User: The target is a regulator of ribonuclease activity B domain-containing protein from an unclassified Asticcacaulis.

Target sequence: MMKTIAVTAVLALACGLPAYAQDKAAPSASEALFADMKAHAPWDTSGDLLWTFYFVGPDKADLQAVASLLAAKGYTVVDIRLQDNADKAAPALLQLQVEKVEHLTPAKLDAREQELYTLAEGHGEVLYDGMDVGPAQ

Starting nanobody, numbered sequentially along the chain: QVQLVESGGGLVQPGGSLRLSCAASGFTFSIYSMYWVRQAPGKGPEWLSHMTPNPGSAKYTDSVKGRFTISRDNAKNTLYLQMNSLKPDDTAVYYCVASVGRRRPKFYWGQGTQVTVSS

Here is the predicted structure of the unmutated complex.
Amino acid sequence: MMKTIAVTAVLALACGLPAYAQDKAAPSASEALFADMKAHAPWDTSGDLLWTFYFVGPDKADLQAVASLLAAKGYTVVDIRLQDNADKAAPALLQLQVEKVEHLTPAKLDAREQELYTLAEGHGEVLYDGMDVGPAQ
Amino acid sequence: QVQLVESGGGLVQPGGSLRLSCAASGFTFSIYSMYWVRQAPGKGPEWLSHMTPNPGSAKYTDSVKGRFTISRDNAKNTLYLQMNSLKPDDTAVYYCVASVGRRRPKFYWGQGTQVTVSS
Repeated sequence: MMKTIAVTAVLALACGLPAYAQDKAAPSASEALFADMKAHAPWDTSGDLLWTFYFVGPDKADLQAVASLLAAKGYTVVDIRLQDNADKAAPALLQLQVEKVEHLTPAKLDAREQELYTLAEGHGEVLYDGMDVGPAQ
Repeated sequence: QVQLVESGGGLVQPGGSLRLSCAASGFTFSIYSMYWVRQAPGKGPEWLSHMTPNPGSAKYTDSVKGRFTISRDNAKNTLYLQMNSLKPDDTAVYYCVASVGRRRPKFYWGQGTQVTVSS
């Protein structure tokens, strides 16, 4: 039985003692990812990992501009290619794949993804389309 | 619901070859990363090979590099592992693993197929 614990500061005003520390908040989505990866990933999760990030858009030049900025920040540009799409009626989009080997924490992953969302917003119809994680090798 | 079903295991002599298959269903196979993993008796899991959706992205752990080849057929929703020059130390249960989900991937495992390399 899972219980969700909402963490709120509770003040013990009746006795004049310092407020007791709050219960720990429910895990963020990034904390949940790290927990699932630690439990189920087939490789050592404790150090550097290969972090993959995806962007999609209809215009190759916009994706190339994003790729160039990320390359300058130390990402490896893997490819820009036509996205496979199970819905044949949907418009075709291009996908940019980039990678970086690094040690991230849940908080650092959240900050990284915010940077990537902001980067995509600055480039036409480009969208940040998520991430994957694998062994550093 | 994600399903991964391995097949193609069996008994083989040292120096022999096997080709493992993993039939995938319940997710869009072509856009997610796939892995081959093995577990020998009494040992922890060992990842062997990793393939992202990009066809040129295959990676291998050192112990199988040059002997094993990962590939995928997106039209058939099938992952493959060609295993050549098999050794007794390759004896294990072999698992197909998928990383499914774009925003927060989860890892799914098949039930495994036994490979026995017997001298």

Model: All structures here, and all verdicts on whether a swap strengthens, weakens or maintains binding, are computed rather than measured.

User: With the starting nanobody as the reference, what does glycine in place of Thr52 in CDR2 do?

Model: It is predicted to be harmless. Threonine only grazes the target's Gln97, and glycine makes no lasting contact, so there seems little to lose. The reference stays.

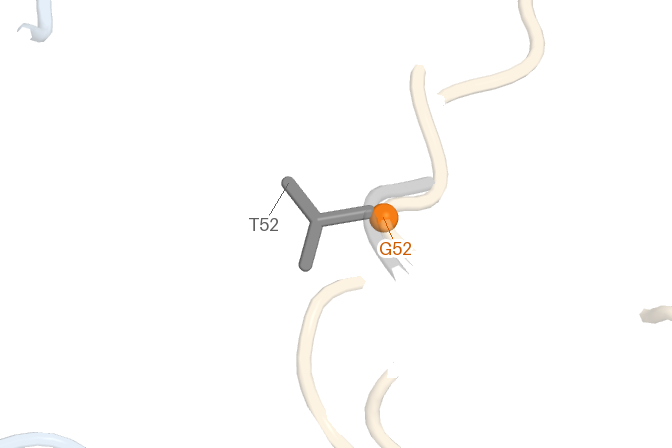
Glycine in place of Thr52, with the old binder overlaid on the new pose and no target residue near enough to draw; close-ups show old side chains gray, new ones orange and target residues blue. The close-ups each come from a single predicted structure, whose polar contacts are dashed; the text follows the consensus of the predictions, so the two can differ.

User: What about lysine in place of Ser33, in CDR1?

Model: It ranks far lower. Serine hydrogen-bonds to the target's Asp132, whereas the lysine variant has no reliable placement on the target. Although its charge complements aspartate, lysine may simply be too long for this spot.

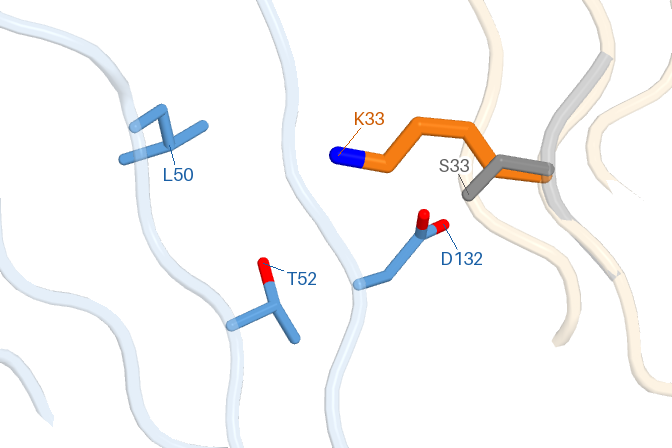
Lysine in place of Ser33, overlaid on the earlier pose, with the target's Leu50, Thr52 and Asp132.

User: And aspartate in place of Ser33, leucine in place of Pro53 and alanine in place of Gly101, together?

Model: The predicted effect is strongly negative, and the binding pose becomes uncertain. In the reference, Pro53 in CDR2 brushes the target's Tyr54 and Arg81, and Gly101 in CDR3 brushes its Met131. Aspartate could repel the target's Asp132, serine's former partner, but no single swap can be blamed.

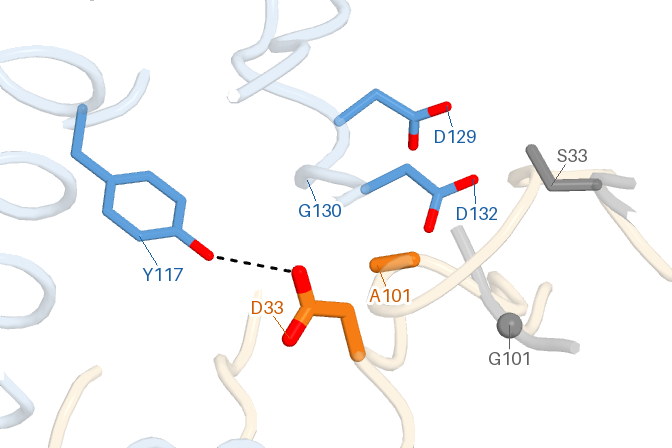
Aspartate in place of Ser33 and alanine in place of Gly101, with the target's Tyr117, Asp129, Gly130 and Asp132.

User: How does leucine in place of Ser99, in CDR3, fare?

Model: It comes out about level in the prediction. Leucine rests against the target's Asp132, where serine made a hydrogen bond. The pose shifts: the binder's Tyr35 now hydrogen-bonds to Asp132, while its Arg102 and Pro105 lose contacts with the target's Met131. Gains and losses may cancel, and the swap is not kept.

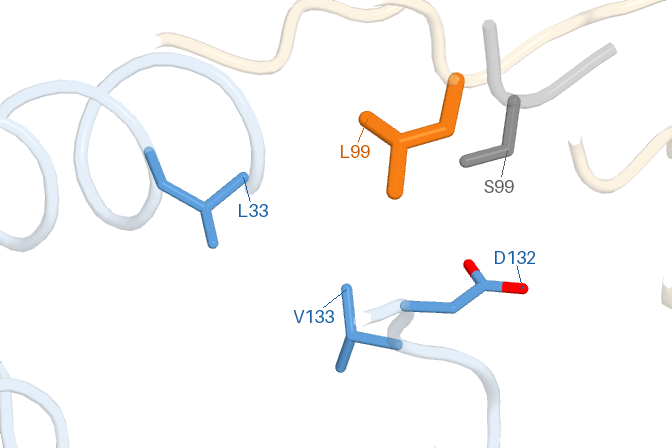
Leucine in place of Ser99, with the target's Leu33, Asp132 and Val133.

User: What about arginine in place of Lys106, also in CDR3?

Model: The predicted effect is neutral. Both side chains lie against the target's Asp36, and both are long and positively charged, which probably makes them interchangeable here. Lysine stays.

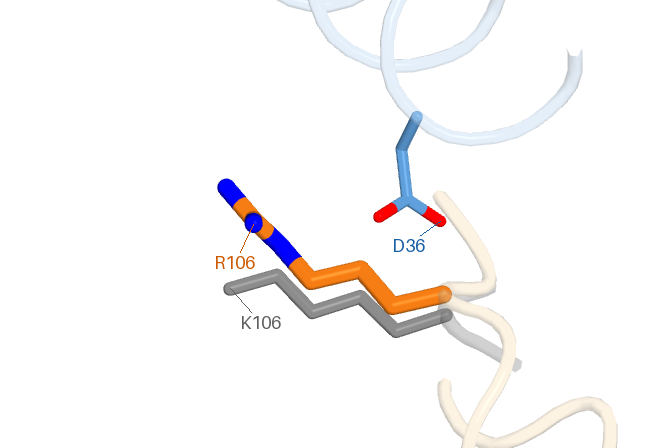
Arginine in place of Lys106, with the target's Asp36.

User: And arginine in place of Ile31, in CDR1?

Model: This comes out ahead in the prediction. Isoleucine only skims the target's Asp84, while arginine forms a salt bridge with its Asp129. The binder's Arg102 also gains a hydrogen bond to the target's Gln95 and contact with its Gly130. A long, positive side chain seems to suit this acidic patch. The design with Arg31 becomes the reference.

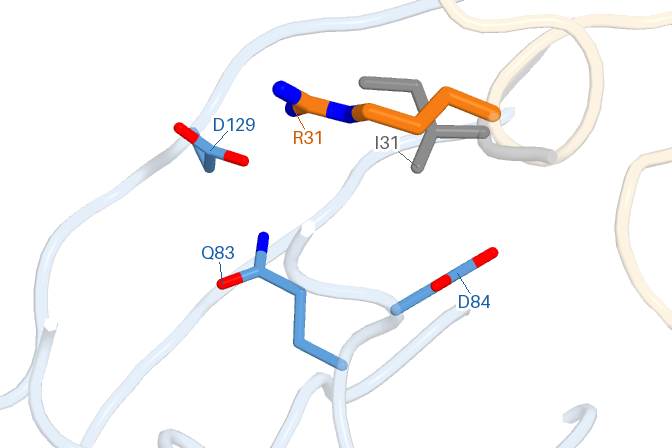
Arginine in place of Ile31, with the target's Gln83, Asp84 and Asp129.

User: What happens with glycine in place of Ser33, glycine in place of Thr52 and aspartate in place of Arg104?

Model: The combination ranks lower. Position 33 loses its hydrogen bond to the target's Asp132, and position 52 its faint touch on Gln97. Arg104 in CDR3 had salt bridges to the target's Asp110 and Glu113, a hydrogen bond to its Ser30, and packing against its Ala29 and Leu33; aspartate merely grazes those last two. This trial alone cannot apportion the loss.

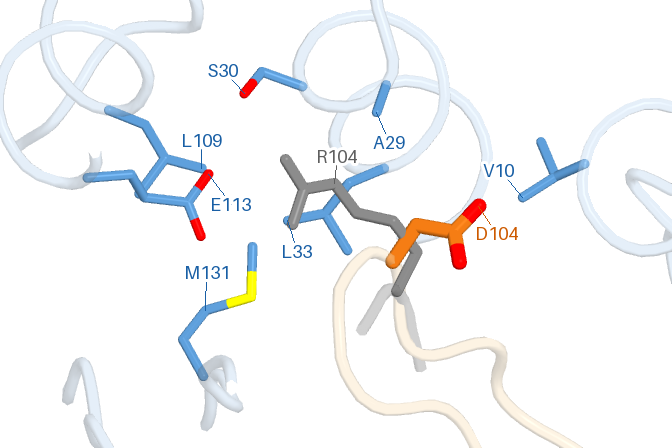
Aspartate in place of Arg104, with nearby target residues including Ala29, Ser30, Leu33 and Glu113.

User: And aspartate in place of Arg104 by itself?

Model: It is predicted to be harmful. The salt bridges and hydrogen bond vanish again, leaving slight contact with the target's Ala29. A new salt bridge between the binder's Lys59 and the target's Glu99 does not make up for it. A short, negative side chain is probably ill suited to a site near acidic residues.

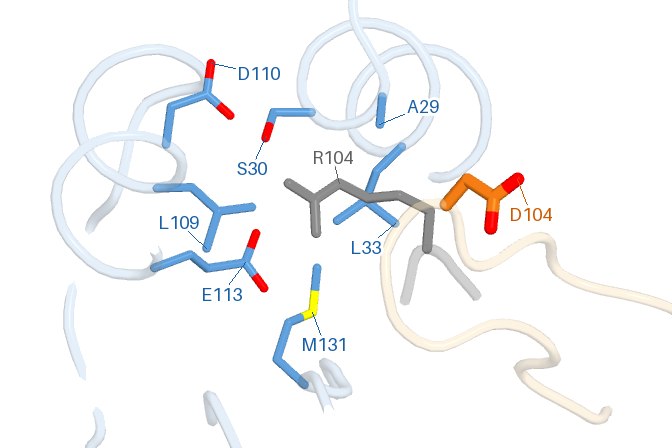
Aspartate in place of Arg104, with the target's Ala29, Leu33, Asp110 and Glu113.

User: What about glycine in place of Ser33 alone?

Model: It comes out behind in the prediction. Glycine has no hydroxyl to offer the target's Asp132, and the binder's Arg102 loses contact with the target's Gly130. With this reference's pose and neighboring residues, serine's hydrogen bond appears worth keeping.

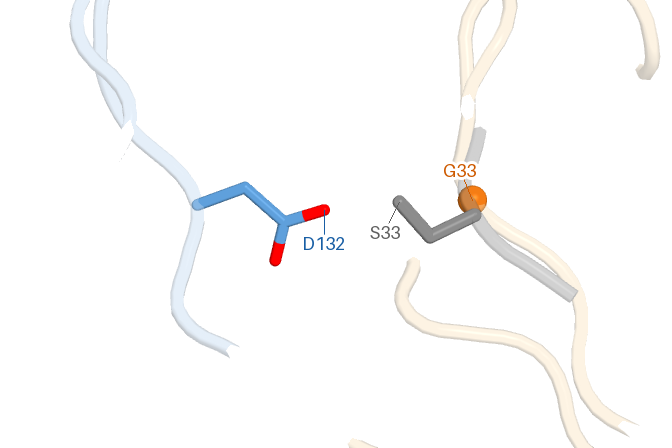
Glycine in place of Ser33, with the target's Asp132.

User: How about glycine in place of Ser30, proline in place of Tyr35 and glycine in place of Ser99?

Model: That ranks far lower, and no dependable pose emerges. In the reference, these serines hydrogen-bond to the target's Asp84 and Asp132 respectively, while Tyr35 in CDR1 nestles against its Pro42, Trp43 and Pro135. Proline removes the aromatic ring and might distort the binder's strand, though its share of the damage is unknown.

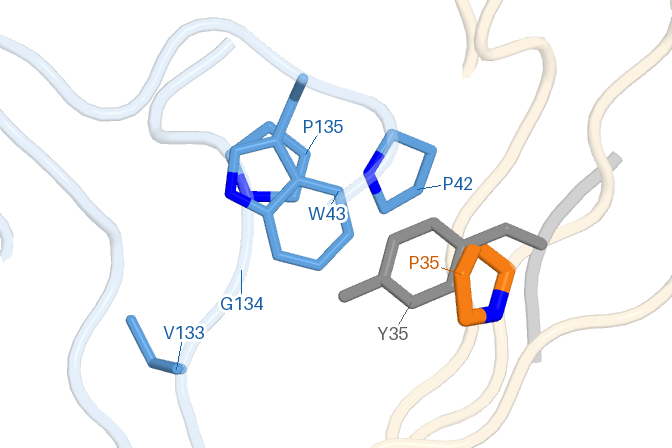
Proline in place of Tyr35, with the target's Pro42, Trp43, Val133, Gly134 and Pro135.

User: And in CDR3, isoleucine in place of Arg103, lysine in place of Pro105 and tyrosine in place of Lys106?

Model: The predicted effect is strongly negative. Arg103 hydrogen-bonds to the target's Tyr117, Pro105 sits against its Leu33 and Met131, and Lys106 meets its Asp36. The variant cannot be placed with confidence, so its contacts are unknown. Putting a charge on that hydrophobic patch could be costly, but these swaps cannot be separated.

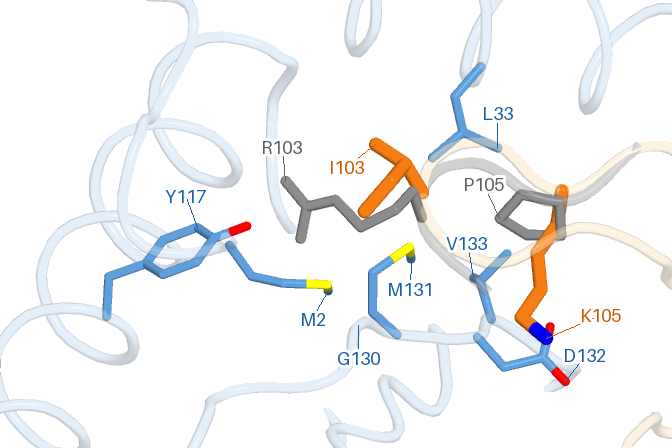
Isoleucine in place of Arg103 and lysine in place of Pro105, overlaid on the earlier pose, with the target's Leu33, Tyr117 and Met131.

User: What does leucine in place of Arg31 do?

Model: It ranks lower. The salt bridge to the target's Asp129 goes, and leucine finds no stable partner. The binder's Arg102 also loses its bonds to the target's Asp129 and Gln95. As with the original isoleucine, a hydrophobic side chain seems to offer this polar patch little.

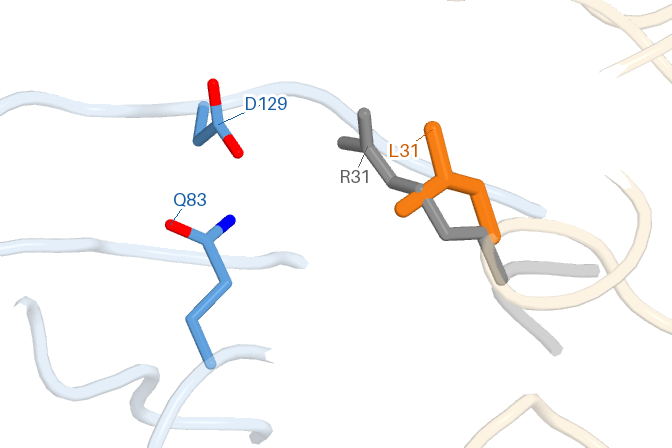
Leucine in place of Arg31, with the target's Gln83 and Asp129.

User: And phenylalanine in place of Lys106?

Model: The swap is predicted to be harmful. Phenylalanine still lies against the target's Asp36, so the contacts alone do not explain it. Since arginine was tolerated, a positive charge near that aspartate may be what matters.

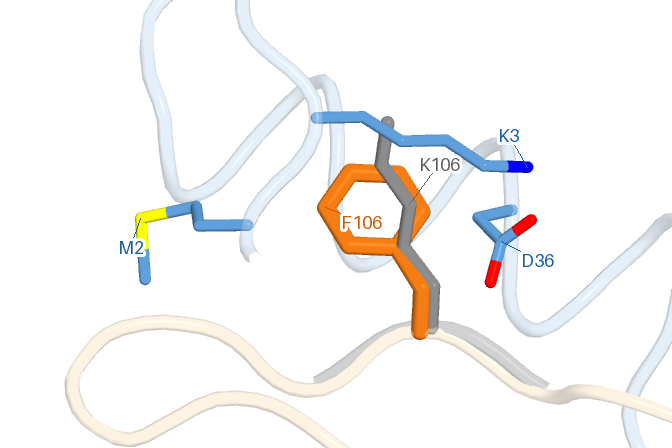
Phenylalanine in place of Lys106, with the target's Met2, Lys3 and Asp36.

User: What about glycine in place of Thr52, proline in place of Gly56 and leucine in place of Ser99?

Model: This comes out far ahead in the prediction, and all three swaps enter the reference. The pose shifts. Pro56 in CDR2 rests against the target's Arg81, where glycine had no lasting contact. Leu99 trades serine's hydrogen bond to the target's Asp132 for packing, and Gly52 lightly touches its Tyr54 and Asp132. The binder's Pro53 now settles against that tyrosine, and its Pro45 against the target's Pro42.

Proline may stiffen the loop while glycine makes room. Gly52 and Leu99 were each neutral in the starting design, but Pro56 has not been tried alone, so the credit belongs to the combination.

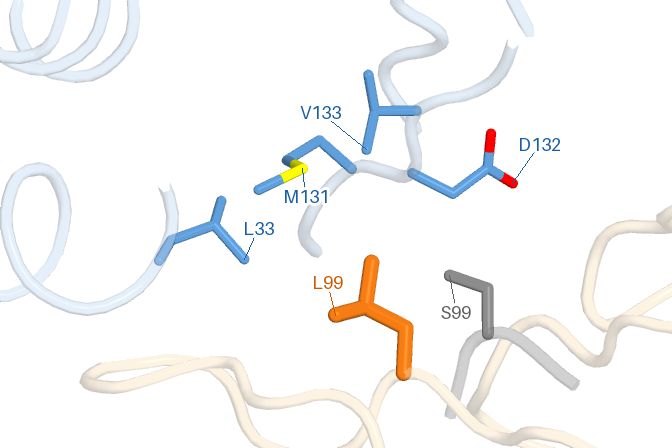
Leucine in place of Ser99, with the target's Leu33, Met131, Asp132 and Val133.

User: How does histidine in place of Asn54, in CDR2, fare?

Model: It ranks far lower. Asparagine lies against the target's Arg81 and Gln83 and hydrogen-bonds to its Gln95 and the backbone of Asp84. Histidine keeps only the Arg81 contact. The binder's Ser57 and Asn74 also lose their hydrogen bonds to the target's Gln97 and Asp84 respectively. The ring is probably too bulky for this niche.

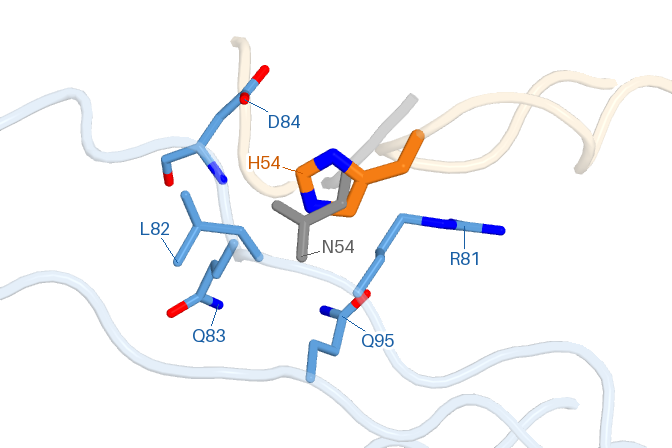
Histidine in place of Asn54, with the target's Arg81, Gln83, Asp84 and Gln95.

User: And glycine in place of Pro53?

Model: The predicted effect is negative. Proline's ring sits against the target's Tyr54, whereas glycine holds no contact and the pose moves. Despite new contacts from CDR1, losing that packing, and perhaps some loop rigidity, appears costly.

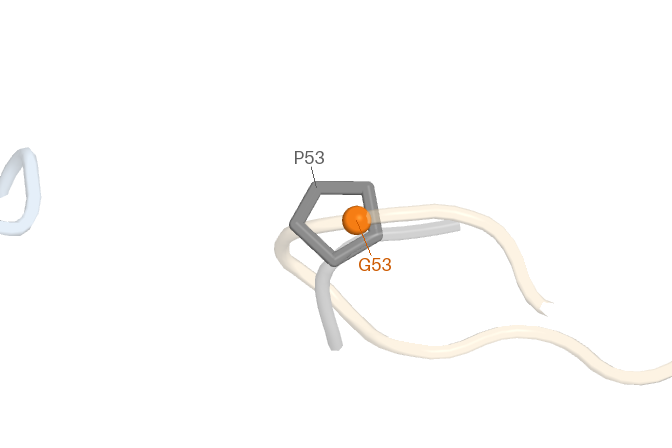
Glycine in place of Pro53, with the old binder overlaid on the new pose and no target residue near enough to draw.

User: What does glycine in place of Ser33 do in the current reference?

Model: Here it is predicted to be helpful, and it is carried forward. Serine's hydrogen bond to the target's Asp132 is lost, but the binder's Tyr35 now bonds to that aspartate and its His50 moves into contact with it. The backbone of the binder's Asn54 also gains a hydrogen bond to the target's Arg81. In the shifted pose, removing the side chain may let neighbors close in, which would explain why a previously harmful swap now helps.

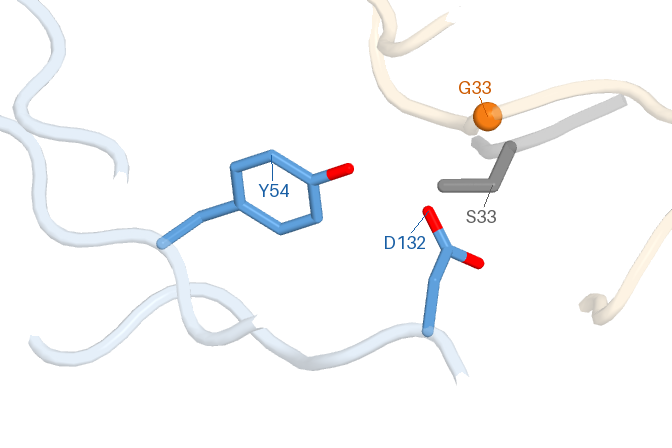
Glycine in place of Ser33, with the target's Tyr54 and Asp132.

User: What about serine in place of Asn54?

Model: It ranks about the same, so asparagine stays. Serine keeps the hydrogen bonds to the target's Arg81 and Asp84 backbone but loses Gln83 and Gln95. The binder's Arg31 switches from the target's Asn85 to a salt bridge with Asp129. Set beside histidine, this suggests that a small polar residue is enough.

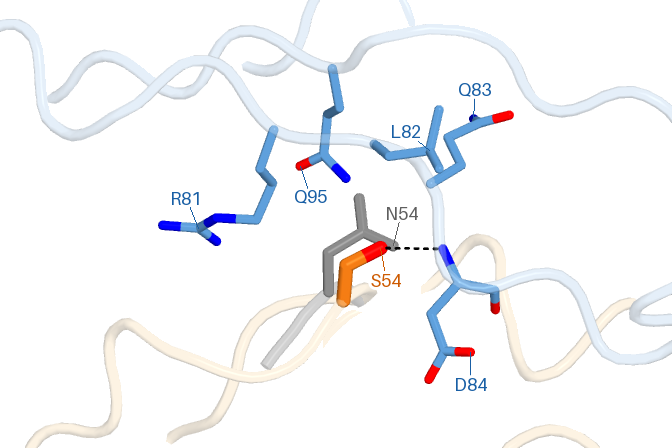
Serine in place of Asn54, with the target's Arg81, Gln83, Asp84 and Gln95.

User: Which design is best overall?

Model: The one carrying Arg31, Gly33, Gly52, Pro56 and Leu99. It ranks far higher than the start, with a confidently predicted interface.

Its sequence: QVQLVESGGGLVQPGGSLRLSCAASGFTFSRYGMYWVRQAPGKGPEWLSHMGPNPPSAKYTDSVKGRFTISRDNAKNTLYLQMNSLKPDDTAVYYCVALVGRRRPKFYWGQGTQVTVSS

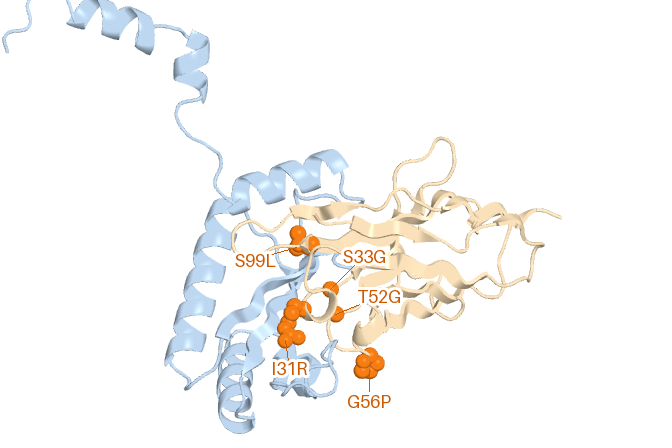
The final complex, with the target pale blue, the binder pale orange and side chains differing from the start as orange spheres.

User: What does this target want from a binder?

Model: The predictions favor hydrophobic packing bordered by polar and positive side chains. The binder's Tyr35, Val37, Pro45 and Trp47 cover the target's Pro42 and Trp43 region, while Leu99, Pro105 and Phe107 cover the patch around its Met131, Leu33 and Met37. Most of these were not tested individually.

In CDR2, they favor Pro53 against the target's Tyr54, a small polar residue at 54, and Gly52 and Pro56 in combination with Leu99. Position 33 should stay small: serine in the original pose, glycine once Tyr35 and His50 can engage the target's Asp132. Arginine is preferred at 31 and 104, and lysine or arginine at 106, while the binder's Arg102 pairs with the target's Asp129.

They disfavor bulk at binder positions 33 and 54, glycine at 53, aspartate at 104, and hydrophobic side chains at 31 or 106.